# Exploring a nanobody interface with Type-4 uracil-DNA glycosylase

The target is Type-4 uracil-DNA glycosylase: MERTDGIDVVECERCPALVDCRSRIVNGHGPVDADVALVGEAPGANEDREGRPFVGRSGDVLDEALGAAGIPRETVRIINCVRCRPPDNRDPHEEELANCRPYLDAEVDAVDPEALVTLGKVPAEHLLDRSVGVTDEAGEVYDARIAGAPRRVVVSVHPAATLYDPSQREALDRALERAADLAGESESGQSRLGEF

Starting nanobody, numbered sequentially along the chain: QLQLVESGGGLVQAGGSLRLSCTASGSTFSMGWFRQGPGKEREFVASIFWSDGKTYYVDSVKGRFTISRDNAKNTLYLQMNSLKSEDTAVYYCAALTLIRLVITDHWGKGTRVTVSS

Here is the predicted structure of the unmutated complex.
């Protein structure tokens, strides 16, 4: 198991179908003091092989979109709702999301980011605990209690959606720009808390 | 090394109730229950997060089982009501520790629950 400068799961047998499918546990990656954390759904085949999130084709799209938003990838923390590749890249089941949630919560608590960006429907619904229309709500910022504290959640489409529908790129860009704005306001000491 | 000691298992008639307990020998940040029925793989039952007390349940036990934690006693509980024969299993307590940025998953030896018709 490869150690990163983050919260690492070394052994886990909680999800039998995922354990049977995976080659390895894919832990979060990036700085543990990041102002922006990105939350994906689950590892795909490339991520499972390499042991890092978002390194396949959707990762290439994410890298380009981060660059366009002025956010170097090396400054963000990237985590998934589940850390193990599902069979046939299916969506994680509710039980698997629940099994892996303590790891996600531990990440959010430790990183304490200014903004959490949900990349796709699964992470958005998992963190906001409701149905989410990711296309319609992209770029919107919601307050949610995660890991025992209020967090700002920015809804985004999954980067892979832009490979099949180029019009989705604007939604991805808008969400990442919003996250950059939230992080920049905290850096300057300025807060948007006055909007409440 | 973290120790997890389950208790409260036993034989009960269908429709009955049992309360399982699990005491941890040290600090944890998450605890939950899993079970393994005869000839089946171990499956998730319920969990509770320390930070906000949020609970999760597998669909088959929703409305019948209640998970809770007494943080002062490092003790996890599972109240099991309206028990069915398919609830027969060895119930395992599981806990997570975070030490020097590494999460370690710990398991108890299990407590047997048998639901008779």
């Amino acid at each position: 198991m490869e150690r990163t400068d983050g919260i690492d799961v070394v052994e886990c047998e909680r999800c039998p179908a995922l354990v049977d499918c995976r080659s390895r546990i894919v832990n979060g990656h990036g700085p543990v003091d990041a102002d922006v954390a990105l939350v994906g759904e689950a590892p795909g085949a490339n991520e499972d092989r390499e042991g890092r999130p978002f390194v396949g084709r959707s990762g290439d799209v994410l890298d380009e979109a981060l660059g366009a938003a002025g956010i170097p990838r090396e400054t963000v923390r990237i985590i998934n709702c589940v850390r193990c590749r599902p069979p046939d890249n299916r969506d994680p089941h509710e039980e698997e999301l629940a099994n892996c949630r303590p790891y996600l919560d531990a990440e959010v608590d430790a990183v304490d980011p200014e903004a959490l960006v949900t990349l796709g429907k699964v992470p958005a619904e998992h963190l906001l605990d409701r149905s989410v229309g990711v296309t319609d709500e992209a770029g919107e910022v919601y307050d949610a209690r995660i890991a025992g504290a209020p967090r700002r959640v920015v809804v985004s489409v999954h980067p892979a959606a832009t490979l099949y529908d180029p019009s989705q790129r604007e939604a991805l860009d808008r969400a990442l720009e919003r996250a950059a704005d939230l992080a920049g306001e905290s850096e300057s000491g300025q807060s948007r808390l006055g909007e409440f | 090394q973290l120790q997890l000691v389950e208790s409260g298992g036993g034989l009960v008639q269908a429709g009955g109730s049992l309360r399982l307990s699990c005491t941890a020998s040290g600090s944890t940040f998450s605890m939950g229950w899993f079970r393994q029925g005869p000839g089946k793989e171990r499956e998730f039952v319920a969990s509770i997060f320390w930070s906000d007390g949020k609970t999760y349940y597998v669909d088959s036990v929703k409305g019948r089982f209640t998970i809770s934690r007494d943080n002062a006693k490092n003790t996890l509980y599972l109240q099991m009501n309206s028990l069915k024969s398919e609830d027969t299993a060895v119930y395992y307590c599981a806990a997570l520790t975070l030490i020097r940025l590494v999460i370690t998953d710990h398991w108890g030896k299990g407590t047997r629950v048998t639901v008779s018709s």

All structures and binding effects here are computed predictions, with no experimental measurements behind them.

## 1. F29I + S30R + R100L

What happens when binder F29 and S30, both resting on target P102, change along with R100? F29 also meets target A106, while R100 has no steady partner.

The variant comes out far behind the starting design in the prediction, so the start remains the current lead. No reliable pose emerges to show which substitution is responsible.

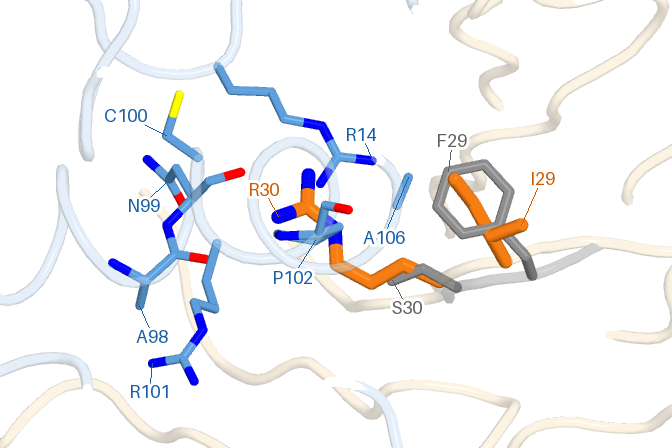
F29I and S30R overlaid on the earlier pose, with old side chains gray, new ones orange and target residues, including P102 and A106, blue. Throughout, dashed lines are the polar contacts of just the one model drawn; the description keeps to bonds found in a majority of the models.

## 2. F29I + L101G

What if F29I is paired instead with glycine at binder L101, in the CDR3 loop, whose backbone hydrogen-bonds to that of target D8?

The modelled interaction gets stronger, and this becomes the current lead. I29 only grazes target A106, while G101 keeps the backbone bond, which apparently needs no leucine side chain. The contacts do not explain the gain.

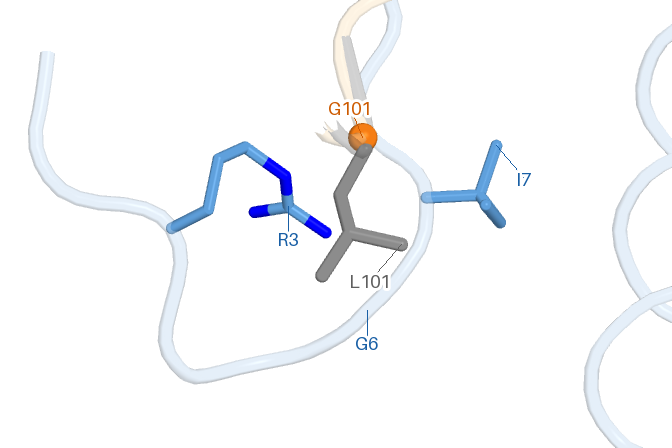
L101G beside target R3, G6 and I7.

## 3. R100K + G101Y + D105L

How does CDR3 respond to changes at unpartnered R100, at G101 beside target D8, and at binder D105, which forms a salt bridge with target R14?

This is expected to be a much weaker binder, and it cannot be placed reliably. Leucine cannot form the salt bridge, a plausible cost, though the other substitutions may contribute.

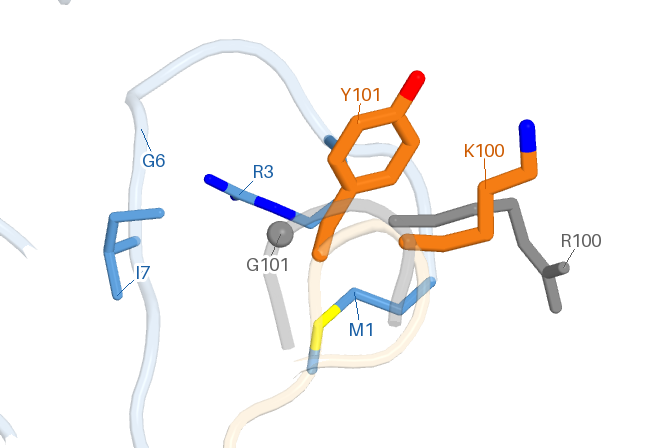
G101Y and R100K overlaid on the earlier pose near target R3, G6 and I7.

## 4. Y56D + L96G + I103L

What follows from changing these well-connected residues together? Binder Y56 hydrogen-bonds to target R101 and D105, L96 lies against target R14, P102 and Y103, and I103 meets target I7, V9 and Y103.

The variant is far inferior by the score, with no dependable pose. Lost nonpolar surface is a likely cause, but the blame cannot be divided.

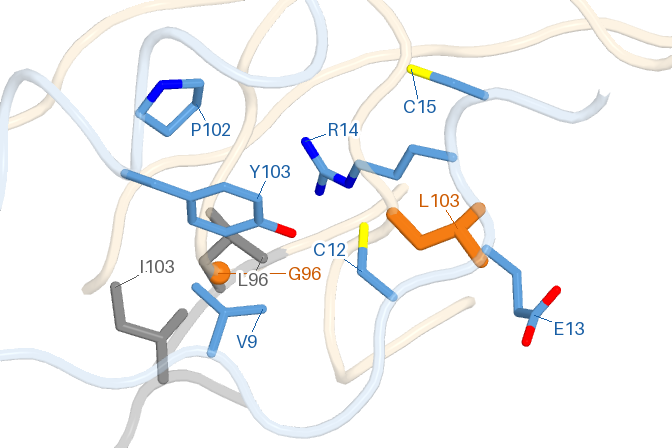
I103L and L96G overlaid on the earlier pose near target V9, R14, P102 and Y103.

## 5. I103Y

What does tyrosine alone do at binder I103, which sits among target I7, V9 and Y103 and shares a backbone hydrogen bond with target D8?

It is predicted to diminish binding sharply, leaving the pose uncertain. This hydrophobic patch probably suits a compact aliphatic group better than a large ring with a polar tip.

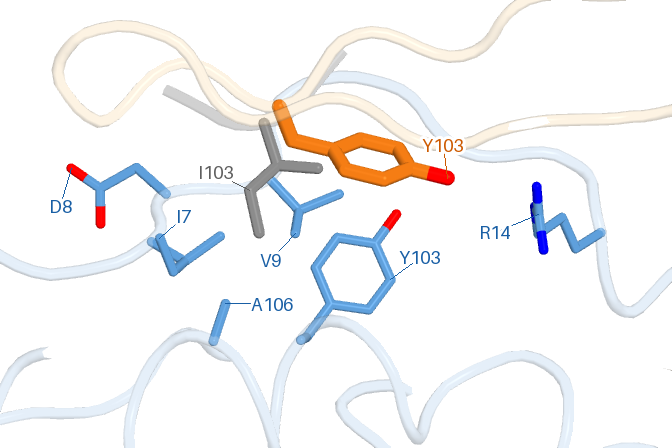
I103Y with target I7, D8, V9 and Y103.

## 6. Y56S

What if serine replaces binder Y56, which leans on target R101 and hydrogen-bonds to target R101 and D105?

The modelled interaction gets much weaker. S56 merely brushes target A98. Serine retains a hydroxyl, but presumably lacks both the reach for those bonds and a ring to lay against the arginine.

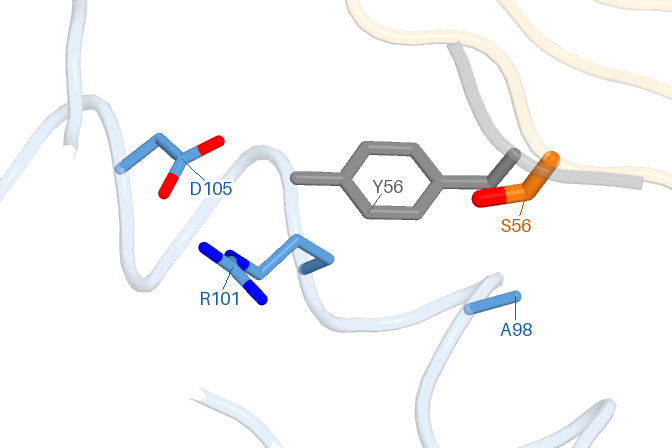
Y56S with target A98, R101 and D105.

## 7. S30D + F49W + D105E

How does a substitution in each binding loop fare? Binder S30 touches target P102, F49 covers target D105, A106 and A147, and binder D105 pairs with target R14.

The variant comes out ahead in the prediction and becomes the current lead. D30 stays on target P102, which W49 now reaches too. E105 keeps the salt bridge, touches target C12 and hydrogen-bonds to target Y103. The broader ring and longer acid may both help, though this variant does not separate them.

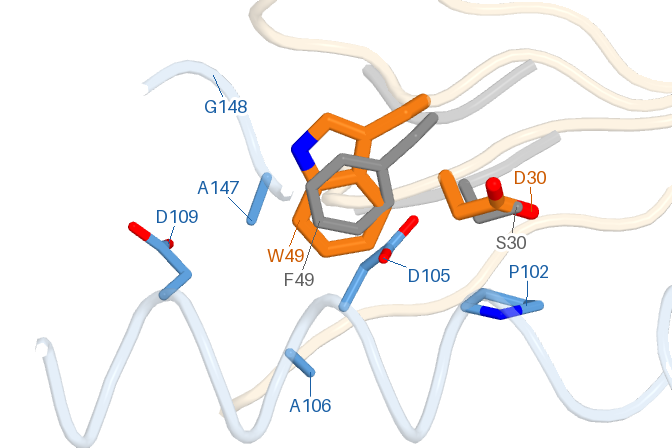
F49W and S30D with target P102, D105, A106 and A147.

## 8. R100K

Does it matter which positive residue occupies binder position 100, where arginine just skims target T4?

Lysine is inferior by the score. It grazes target R3, and binder F34 gains contact with target N99. These small shifts offer no clear explanation.

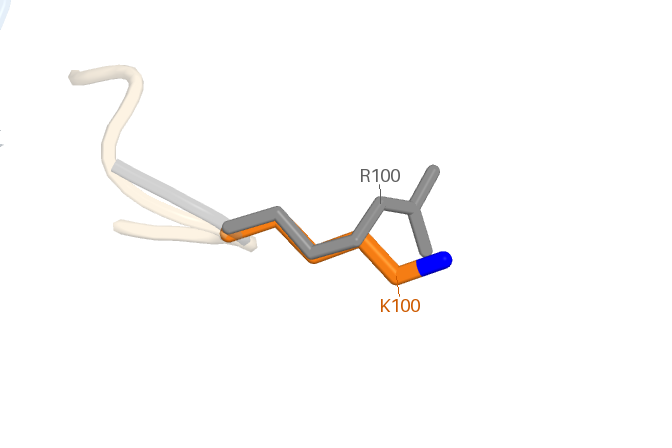
R100K, with no target residue near enough to draw.

## 9. W49F

What happens when binder W49, spanning target P102, D105, A106 and A147, returns to phenylalanine?

A much weaker binder is expected. F49 retains only target D105. This single reversal shows that tryptophan matters to the current lead, probably because its larger ring bridges the target helix and the neighbouring loop.

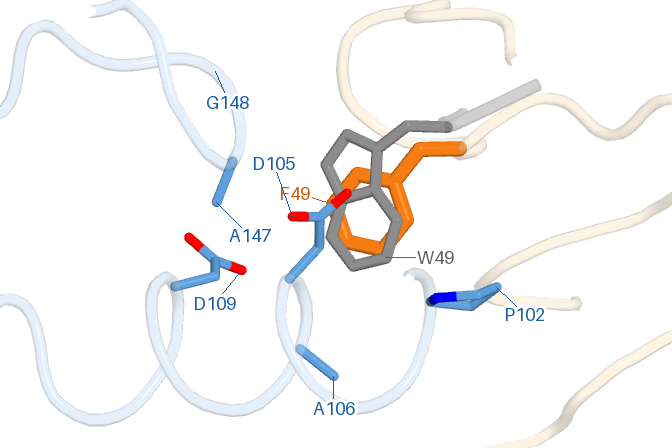
W49F with target P102, D105, A106 and A147.

## 10. S51Y + G101N + V102T

What comes of changing binder S51, which lacks a steady partner, G101, backbone-bonded to target D8, and V102, lightly touching target D8 and V10?

The prediction puts the variant far behind. Y51 skims target A147 and G148, N101 keeps the backbone bond and meets target I7, and T102 brushes target D8. Binder E105 loses target C12. A subtly displaced CDR3 is possible, but the contacts hardly account for so large a drop.

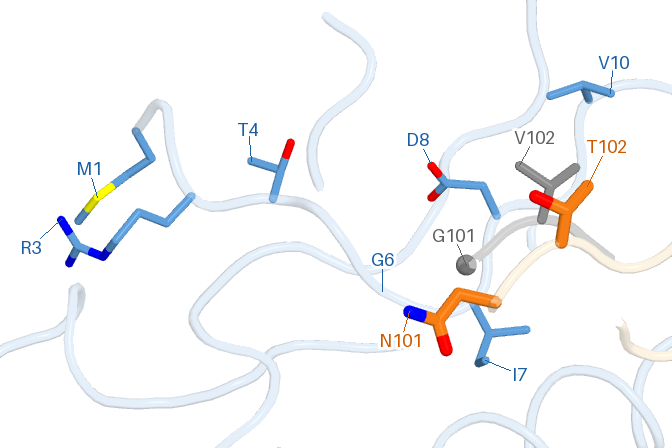
G101N and V102T with target I7, D8 and V10.

## 11. W49M + E105N

How do methionine and asparagine compare with binder W49, spread over the target helix, and E105, salt-bridged to target R14?

Together they are predicted to diminish binding. M49 touches only target R101, while N105 hydrogen-bonds to target R14, Y103 and the E11 backbone. New salt bridges join binder D30 to target R14 and binder K54 to target D129, yet they seem insufficient to offset the lost ring and charge.

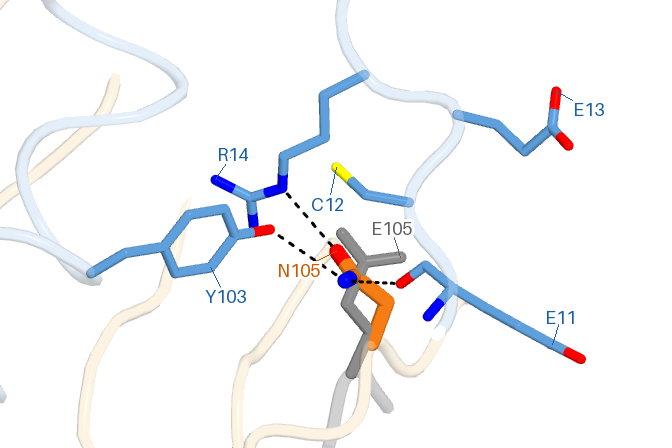
E105N with target E11, R14 and Y103.

## 12. L96P + V102I

What if proline replaces binder L96, nestled against target R14, P102 and Y103, while V102, grazing target D8 and V10, grows to isoleucine?

The modelled interaction gets far weaker. P96 keeps only target Y103, and I102 rests on target V10. Binder W49 also loses target A106, and binder D52 loses target G148. Proline's short, constrained ring may shift how the whole nanobody sits.

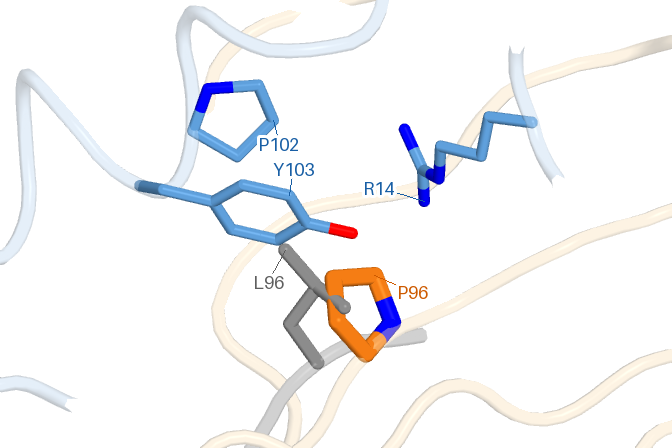
L96P with target R14, P102 and Y103.

## 13. Y56E + R100Q

What does an acid do in place of binder Y56, which bonds to target R101, when R100, near target T4, also becomes neutral?

By the score the variant is greatly inferior, and no trustworthy pose results. Glutamate could in principle pair with the target arginine, but like serine it lacks the ring. R100Q may add to the loss.

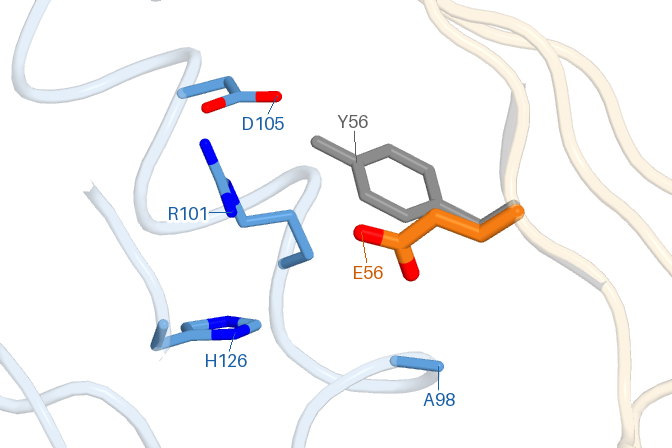
Y56E overlaid on the earlier pose near target A98, R101 and D105.

## 14. R100Q + G101D + I103A

How does R100Q fare alongside changes to binder G101, bonded to target D8, and I103, seated on target I7, V9 and Y103?

Predicted binding falls steeply, and the pose is unresolved. Alanine probably underfills the hydrophobic patch and aspartate may repel target D8, but neither effect is isolated.

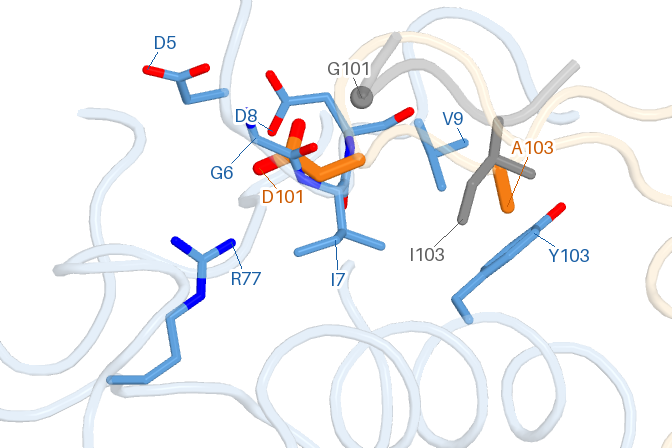
G101D and I103A overlaid on the earlier pose near target I7, D8, V9 and Y103.

## 15. S51K

What does lysine do at binder S51, a CDR2 residue with no lasting target contact?

It is predicted to boost binding, making this variant the current lead. K51 forms a salt bridge with target D109, which binder W49 now touches as well. The long, positive side chain likely reaches an acid that serine cannot.

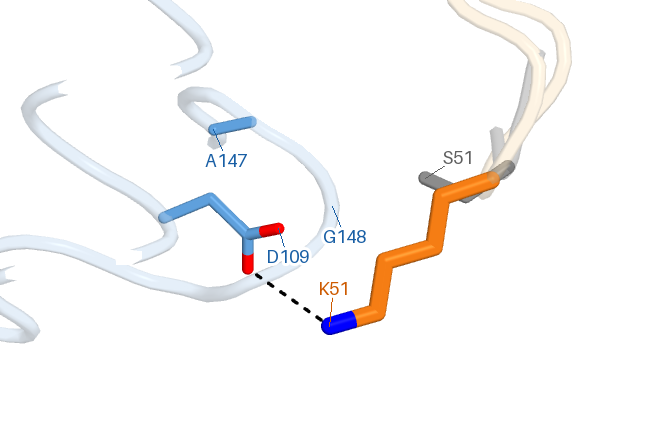
S51K with target D109, A147 and G148.

## 16. V102I

What does isoleucine alone change at binder V102, which lightly touches target D8 and V10?

The prediction is about level, so the current lead keeps valine. I102 settles against target V10 without evident benefit. This suggests that proline caused the loss in variant 12.

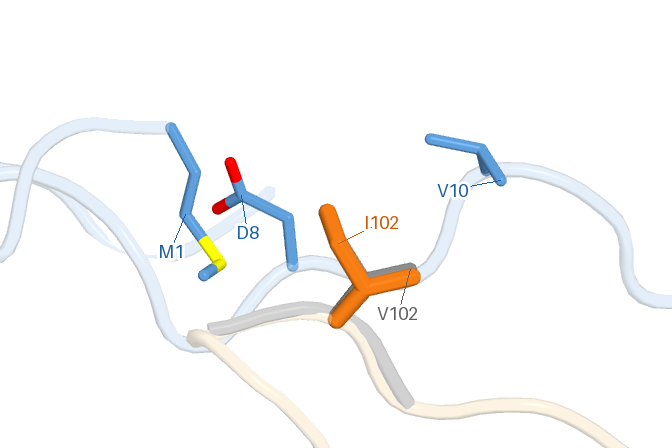
V102I with target D8 and V10.

## What does this target want from a binder?

The best design overall is variant 15, which carries F29I + S30D + F49W + S51K + L101G + D105E. It comes out far ahead of the start in the prediction, with a confidently modelled interface.

Its sequence is: QLQLVESGGGLVQAGGSLRLSCTASGSTIDMGWFRQGPGKEREFVASIWWKDGKTYYVDSVKGRFTISRDNAKNTLYLQMNSLKSEDTAVYYCAALTLIRGVITEHWGKGTRVTVSS

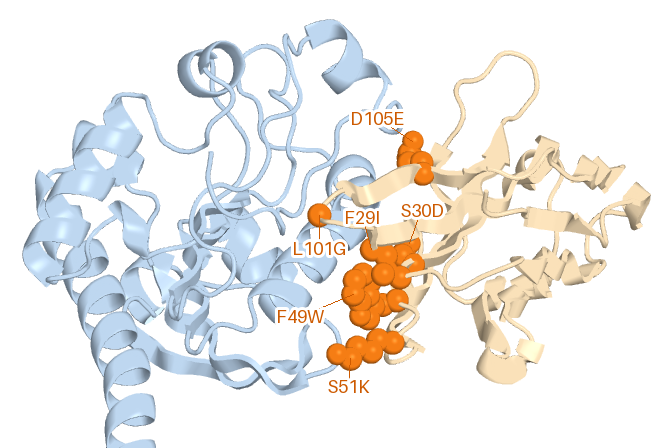
The final complex, with the target pale blue, the binder pale orange and side chains that differ from the start as orange spheres.

Along the target helix from R101 to D109, the predictions favor large aromatics and a complementary charge: binder W49 for broad coverage, Y56 for packing and hydrogen bonds, and K51 opposite target D109. Single substitutions support all three.

In CDR3, they favor aliphatic L96 and I103 around target Y103, a backbone paired with target D8, and an acid at binder position 105 facing target R14. Arginine is preferred to lysine at binder position 100, while position 102 accepts valine or isoleucine. Binder I29, D30, G101 and E105 arrive only in combinations, so their individual value is uncertain.

The predictions argue against shrinking binder W49 or Y56 and against tyrosine at binder position 103. Less directly, they disfavor glycine or proline at binder position 96, alanine at 103 and loss of the acid at 105. New polar contacts elsewhere do not reliably make up for losing these anchors.